# Antibody Fv mutations against a CBS-domain signal transduction protein

The starting antibody covered a largely hydrophobic patch of strands and loops, edged by charged residues, on a Pseudomonadota signal transduction protein with CBS domains. All structures were predicted, and effects on binding were computed from their interfaces rather than measured.

Target sequence: MSKPAVSELILHRSPIVMRDTATVLEACKIMQKHRIGAIIVVDEEKRPVGIFTGRDAVNRVLAKGLDGRRTLLSAVMTAKPDCVSPDWVTLDALRQMSDCGYRHLPVVKDGKIVGLVSRGDFRLMDQVRLDEETGYWERI

Starting Fv: VH: EVQLVESGGGLVQPGGSLRLSCAASGFSYSVFSYHWVRQAPGKGLEWVASISLRNGDIYYADSVKGRFTISADTSKNTAYLQMNSLRAEDTAVYYCARDGFTGSLEYWGQGTLVTVSS VL: DIQMTQSPSSLSASVGDRVTITCRASQSITNRLAWYQQKPGKAPKLLIYSATSLQSGVPSRFSGSRSGTDFTLTISSLQPEDFATYYCQQYREEPYTFGQGTKVEIK

A model of the two together, with the target as the first chain:
Amino acid sequence: MSKPAVSELILHRSPIVMRDTATVLEACKIMQKHRIGAIIVVDEEKRPVGIFTGRDAVNRVLAKGLDGRRTLLSAVMTAKPDCVSPDWVTLDALRQMSDCGYRHLPVVKDGKIVGLVSRGDFRLMDQVRLDEETGYWERI
Amino acid sequence: EVQLVESGGGLVQPGGSLRLSCAASGFSYSVFSYHWVRQAPGKGLEWVASISLRNGDIYYADSVKGRFTISADTSKNTAYLQMNSLRAEDTAVYYCARDGFTGSLEYWGQGTLVTVSS
Amino acid sequence: DIQMTQSPSSLSASVGDRVTITCRASQSITNRLAWYQQKPGKAPKLLIYSATSLQSGVPSRFSGSRSGTDFTLTISSLQPEDFATYYCQQYREEPYTFGQGTKVEIK
């Protein structure tokens, strides 16, 4: 079985983008509506400038007592996140997330955002690989 | 379209001062950092300083700490490097660069020459 | 500070050759390594970021790889426009640091 690439995790999905001048409240409403945990933050020319996550909303906004109606994404986003490319092996991306404590990684190709992976994306891939490596059902 | 144009280089005596400017165009505004990188004649690249436009964080190489001051004026889309107490070893082409989403130096100016000589 | 040890300092090659340049970090930098190309009288140009990711507009004959703290830039088939000096650079933590450079010359 070939090792899957990050491109397979992002194949039919585009990340949701929001302007860096958008408010935290607006971003949280979008994350709630679309049931997503992260958005890509862009500038006026739609170039990526950061990532904002539900974890950021808790740690950098609510826990700091900031007003989400007035706090801009540019103030609380991660501006220079670690990135991966579509040709990374998925287990390597998951390992980087675990080692660095990230729950989301932007996927970049040719200087453009082409996707966004989350830890939840790997649960099915991890389970398939675990079943292959252990032969679990054969040993019961 | 992003462009960076450095200016303010020239000949100066040891102990003198110069102020370099980096005029940026093609940005609407940015949360990323300006960087100064220098290259002595015939030598490699040396990172000098950076300033983040997101939060104002500033960093210097040890070789320039206490003598050089980086700043930015967002209303003019311009970064500056104030160079005081110049030494012969500060002679170099000074490049302005900008990082981006990945943190690497994506954009570079063409450089301005600073010569420190008696 | 993180030291970047780059080798070789220079090499001679012919058009069509496979060229390999290496860079070693004195400590872990994760994948925060970039490769730059510089031609005489010109500013550096970003080729590779995040150790292995190709910058927009850079030909696919350029590639980067990582093994621990060892990083490699490879040019699979050298072209006339590739004769230049190449630098690695860590951007994991300030002060950012460059390798010493590798000059690629015509044989």

Numbering is sequential along each chain. The prefixes H: and L: mark the antibody's heavy and light chains, and unprefixed residues belong to the target.

At the outset, H:Phe101 in CDR-H3 sat among Pro48, Val49, Gly50, Pro81, Cys83, Pro106, Val108 and Ile113. Nearby, H:Asp99 formed a salt bridge with Lys80, and L:Arg32 with Asp82.

## Design 1: L:Y49W and L:S56N

The framework residue L:Tyr49 only grazed Val108 to Gly111, while L:Ser56 in CDR-L2 rested against Asp110. Mutating both was predicted to boost binding, and this design became the running best.

L:Trp49 lay against Cys83 and Val108, and L:Asn56 stayed beside Asp110. New hydrogen bonds joined H:Ser28 to Glu45 and L:Ser50 to the Cys83 backbone. The larger indole plausibly reached hydrophobic surface that tyrosine had missed, although this design did not separate the mutations.

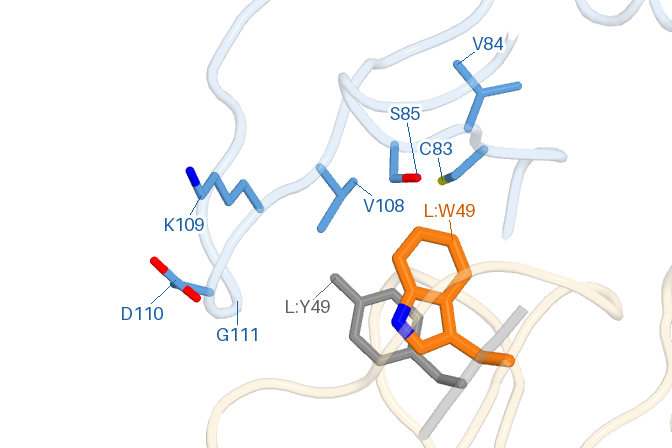
L:Y49W near Cys83 and Val108, with the old side chain gray, the new one orange and target residues blue. In every panel, a dashed line is a polar contact in that particular model; the text follows the consensus of the predictions, so the two can differ.

## Design 2: H:F32L and L:S50F

H:Phe32 in CDR-H1 contacted Val49 and Lys80, and L:Ser50 in CDR-L2 bonded to the Cys83 backbone. Predicted binding was weaker, so neither mutation was kept.

H:Leu32 made no consistent contact. L:Phe50 lay along Pro81, Asp82 and Cys83 but had no hydroxyl for the backbone bond, and hydrogen bonds from L:Thr52 to Trp88 and L:Ser53 to Ser85 also disappeared. Either mutation could have been responsible.

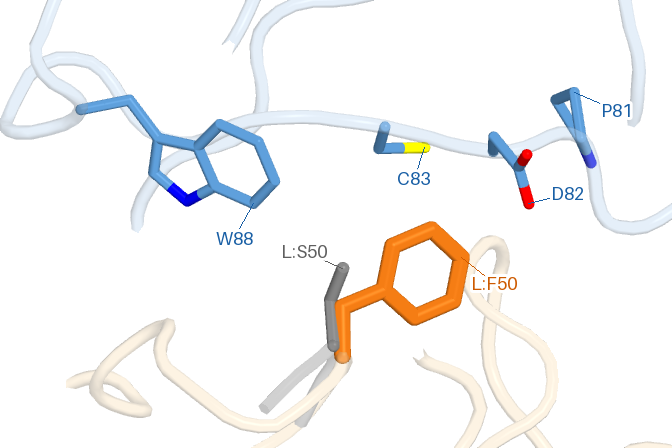
L:S50F beside Pro81, Asp82 and Cys83.

## Design 3: H:F32I

Isoleucine alone replaced the ring that met Val49 and Lys80. Predicted binding was much weaker, and the mutation was discarded.

The complex could not be modelled reliably. A shorter, β-branched side chain may have been unable to span the space that phenylalanine filled.

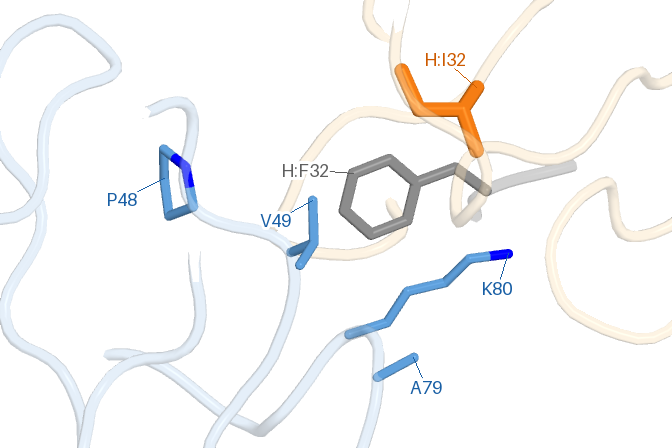
H:F32I near Val49 and Lys80.

## Design 4: L:N31Y

L:Asn31 in CDR-L1 touched Trp88 and hydrogen-bonded to the helical residue Gln96. Tyrosine was predicted to boost binding and entered the running best.

L:Tyr31 rested against both residues, and H:Thr102 gained contact with Cys83. The ring's broader surface probably outweighed the lost amide bond.

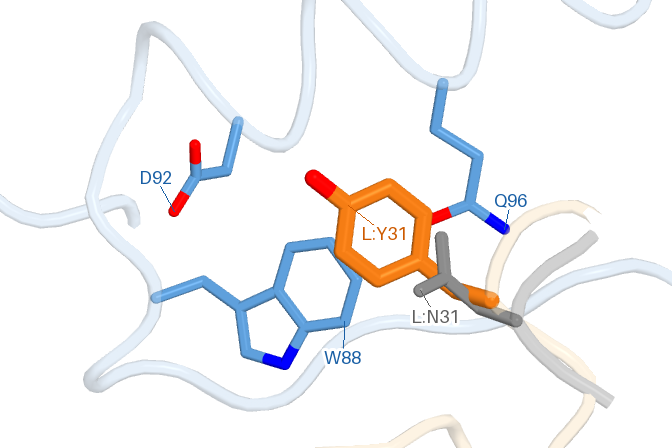
L:N31Y with Trp88, Asp92 and Gln96.

## Design 5: L:N56S

This mutation restored the original serine in place of L:Asn56, which adjoined Asp110. Predicted binding was essentially unchanged, and asparagine was retained.

Serine added a hydrogen bond to Asp110, and H:Thr102 reached Val108, without net benefit. This suggested that L:Y49W had supplied most of the gain in design 1.

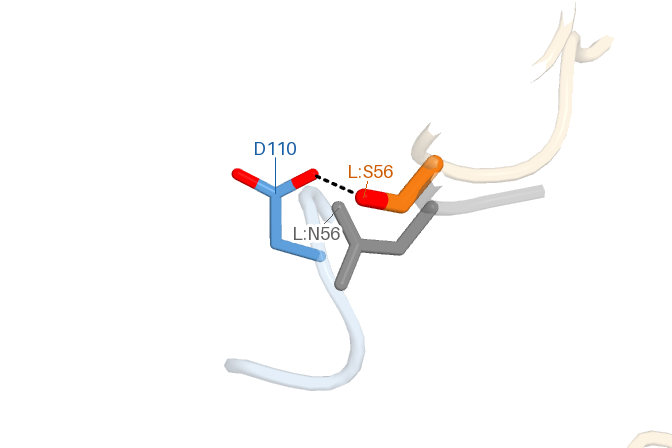
L:N56S beside Asp110.

## Design 6: H:F27Y, L:S53T and L:N56D

H:Phe27 in CDR-H1 brushed Arg47, L:Ser53 in CDR-L2 hydrogen-bonded to Ser85 and Trp88, and L:Asn56 touched Asp110. Together the mutations were predicted to diminish binding sharply, and none was kept.

H:Tyr27 made no lasting contact, and L:Thr53 bonded only to Trp88. L:Asp56 formed a salt bridge with Lys109 but sat close to the like-charged Asp110. Contacts from H:Ser28 to Glu45, H:Phe32 to Lys80 and L:Trp49 to Val84 were also lost. Charge repulsion and the missing Ser85 bond may both have contributed.

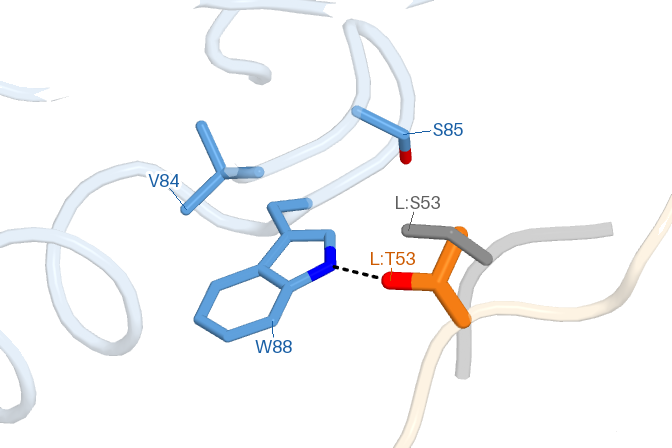
L:S53T near Ser85 and Trp88.

## Design 7: L:T30Q and L:S53N

L:Thr30 in CDR-L1 contacted Cys100, while L:Ser53 bridged Ser85 and Trp88. This pair gave weaker predicted binding and was dropped.

L:Gln30 still met Cys100. L:Asn53 leaned against Trp88 and bonded to it but, like threonine, missed Ser85. L:Trp49 also lost Ser85, and L:Ser50 lost its bond to Cys83. Serine's small size may suit position 53, although neither replacement was tested alone.

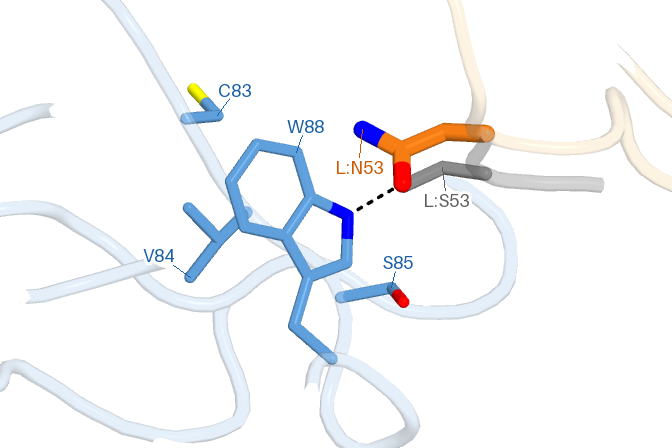
L:S53N near Cys83, Ser85 and Trp88.

## Design 8: H:G100P and L:Y31L

H:Gly100 in CDR-H3 lightly touched Lys80, and L:Tyr31 lay against Trp88 and Gln96. Predicted binding was far weaker, leaving the running best in place.

No dependable binding arrangement emerged. Proline may have distorted the backbone between H:Asp99 and H:Phe101, or leucine may have covered Trp88 less well than a ring.

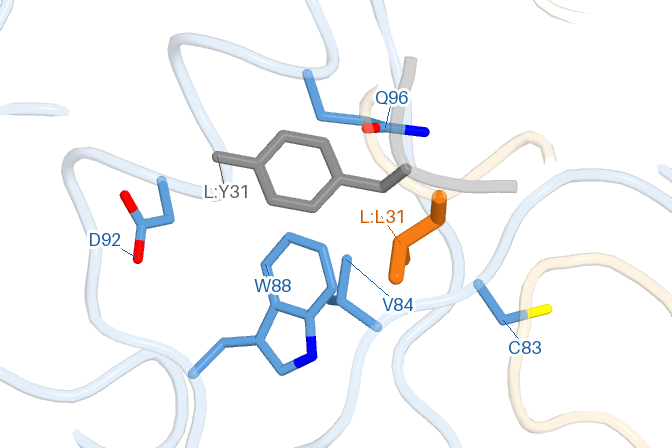
L:Y31L near Trp88, Asp92 and Gln96.

## Design 9: H:F32W

A larger aromatic replaced H:Phe32 against Val49 and Lys80. The mutation was predicted to diminish binding and was not adopted.

H:Trp32 kept both contacts and added Ala79, so the contacts did not explain the result. Together with the aliphatic variants, it suggested a site fitted to phenylalanine's size and shape.

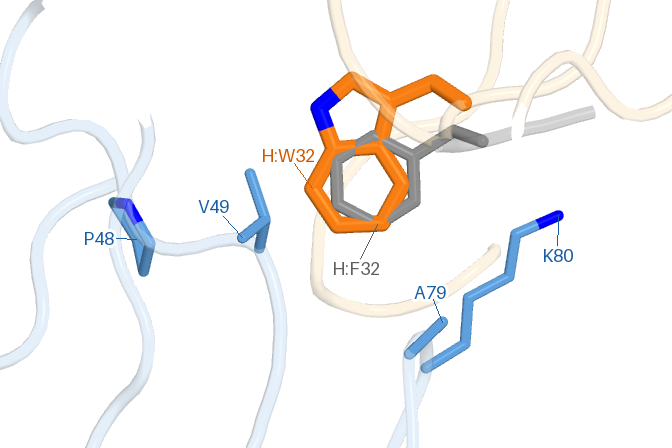
H:F32W with Val49, Ala79 and Lys80.

## Design 10: L:T52I

L:Thr52 in CDR-L2 hydrogen-bonded to Trp88. With isoleucine, predicted binding was stronger, and the mutation was carried forward.

L:Ile52 nestled against Trp88 and Asp92, while L:Tyr31 gained contact and hydrogen bonding with Asp92. A compact nonpolar group apparently suited the indole better than a hydroxyl did, and may have helped seat the tyrosine against the helix.

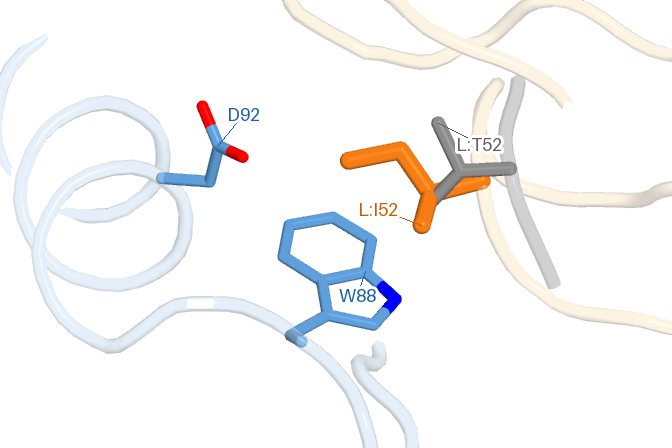
L:T52I beside Trp88 and Asp92.

## Design 11: H:S28H, H:D99M and L:Y31F

H:Ser28 in CDR-H1 hydrogen-bonded to Asp43, Glu45 and Arg47, and H:Asp99 paired with Lys80. L:Tyr31 contacted Trp88, Asp92, Arg95 and Gln96, with hydrogen bonds to Asp92 and Gln96. The combination was predicted to diminish binding greatly and was set aside.

The antibody could not be placed with confidence. Removing both hydroxyls and the charge facing Lys80 probably stripped away polar anchors, but their individual roles remained unresolved.

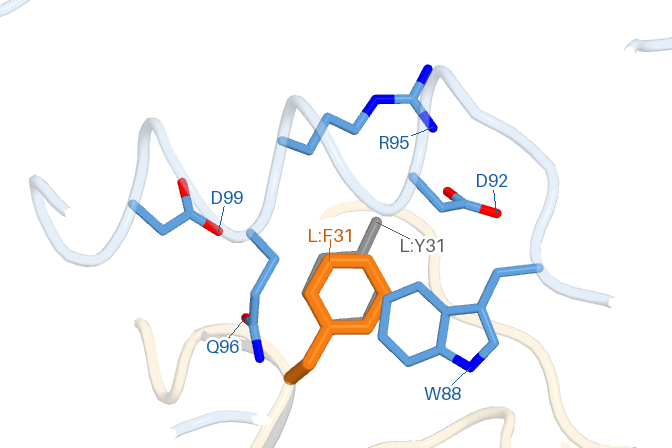
L:Y31F laid onto the earlier design's pose, near Trp88, Asp92, Arg95 and Gln96.

## Design 12: H:Y29F, L:Y31G and L:R32S

H:Tyr29 in CDR-H1 rested on Arg47, and L:Tyr31 spanned Trp88 and the helix. Its neighbor L:Arg32 engaged Asp82 and the Lys80 backbone. Much weaker predicted binding followed, and the running best stood.

The modelled orientation was too uncertain to assign contacts. Losing a ring and a salt bridge from adjacent CDR-L1 positions was a plausible cause, though an effect of H:Y29F could not be excluded.

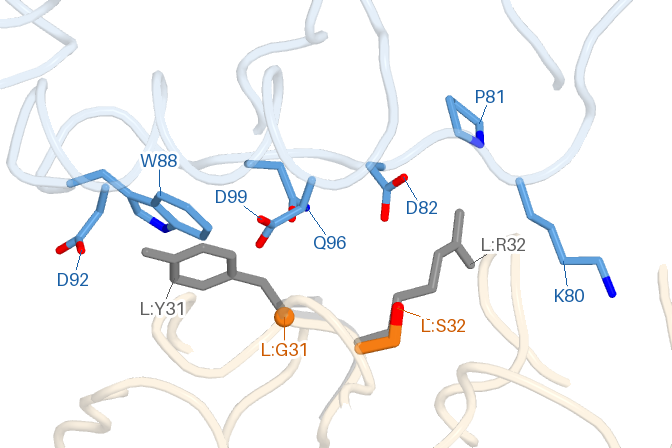
L:Y31G and L:R32S laid onto the earlier design's pose, near Lys80, Asp82, Trp88 and Asp92.

## Design 13: H:Y29N, L:T30S and L:E93K

H:Tyr29 contacted Arg47, L:Thr30 touched Asp99 and Cys100, and L:Glu93 in CDR-L3 had no regular partner. Predicted binding was stronger, and all three mutations joined the running best.

L:Ser30 hydrogen-bonded to Asp99, H:Asn29 only skimmed Asp43, and L:Lys93 remained without a partner. The new bond may have helped, as might the charge reversal opposite an aspartate-rich surface, but no mutation could be credited individually.

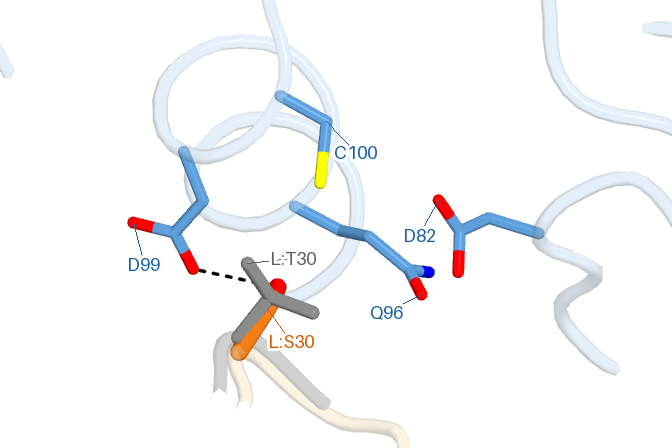
L:T30S beside Asp99 and Cys100.

## Design 14: H:F101Y

This mutation added a hydroxyl to the ring lodged in the hydrophobic pocket around Val49, Pro81, Cys83, Pro106 and Ile113. It was predicted to diminish binding, so phenylalanine stayed.

H:Tyr101 touched only Pro48, Val108 and Gly111, bonding to the Gly111 backbone. H:Asp99 and L:Arg32 each lost an interaction with Lys80, and H:Thr102 left Cys83. New contacts from H:Arg54 to Ala79 and L:Arg32 to Tyr102 did not compensate. The pocket probably could not accommodate the polar tip, displacing the ring.

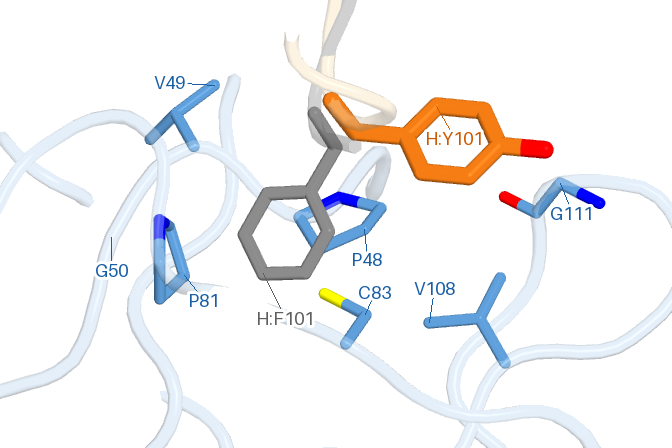
H:F101Y near Pro48, Val49, Val108 and Gly111.

## Design 15: L:I52F and L:R92S

L:Ile52 lay against Trp88 and Asp92, whereas L:Arg92 in CDR-L3 had no persistent target contact. The pair weakened predicted binding and was not retained.

L:Phe52 kept the same partners and L:Ser92 gained none, but L:Ser30 lost Asp99 and H:Thr102 lost Cys83. The bulkier ring may have shifted the interface, or the lost positive charge may have mattered.

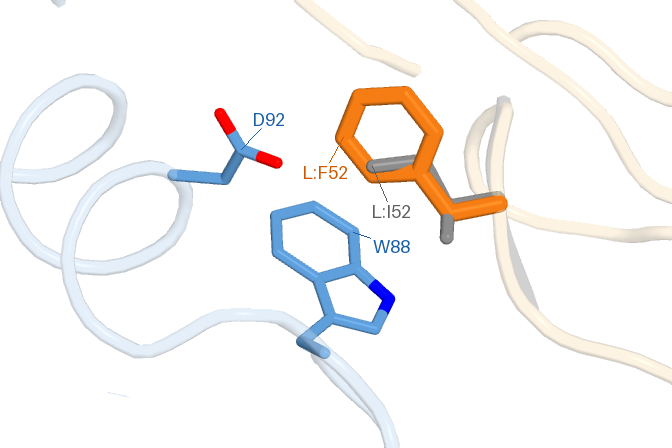
L:I52F beside Trp88 and Asp92.

## Final design

Design 13 was the best overall, with a confidently modelled interface and much stronger predicted binding than the start. It carried H:Y29N, L:T30S, L:N31Y, L:Y49W, L:T52I, L:S56N and L:E93K.

Final Fv: VH: EVQLVESGGGLVQPGGSLRLSCAASGFSNSVFSYHWVRQAPGKGLEWVASISLRNGDIYYADSVKGRFTISADTSKNTAYLQMNSLRAEDTAVYYCARDGFTGSLEYWGQGTLVTVSS VL: DIQMTQSPSSLSASVGDRVTITCRASQSISYRLAWYQQKPGKAPKLLIWSAISLQNGVPSRFSGSRSGTDFTLTISSLQPEDFATYYCQQYRKEPYTFGQGTKVEIK

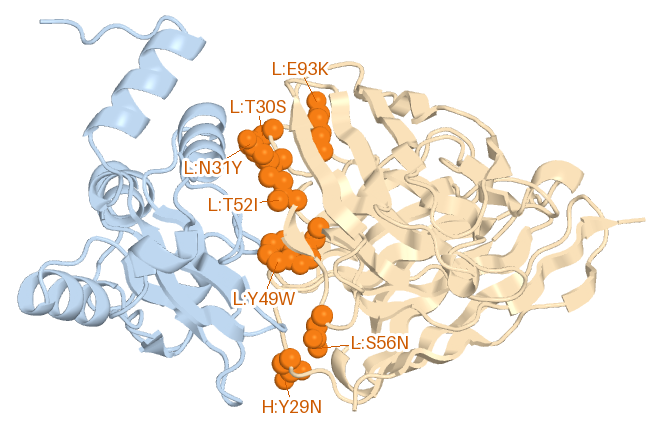
The final complex, with the target pale blue, the binder pale orange and side chains differing from the start as orange spheres.

## What the predictions favored for this target

The predictions favored phenylalanine at H:101 in the hydrophobic pocket and at H:32 against Val49 and Lys80. They also favored tryptophan at L:49 over Cys83 and Val108, and tyrosine at L:31 with isoleucine at L:52 around Trp88 and Asp92.

Around this core, the best model paired H:Asp99 with Lys80 and L:Arg32 with Asp82. Small hydroxyl side chains supplied hydrogen bonds from H:Ser28 to Asp43, L:Ser30 to Asp99, L:Ser50 to the Cys83 backbone, and L:Ser53 to Ser85 and Trp88. Support for these polar positions came from combined mutations and was less certain. L:56 accepted serine or asparagine.

The clearest things to avoid were a hydroxyl on the H:101 ring and a β-branched or larger side chain at H:32. More tentatively, the predictions disfavored proline at H:100, an acid facing Asp110, extra bulk at L:50, L:52 or L:53, and loss of L:Tyr31 or the salt bridges to Lys80 and Asp82.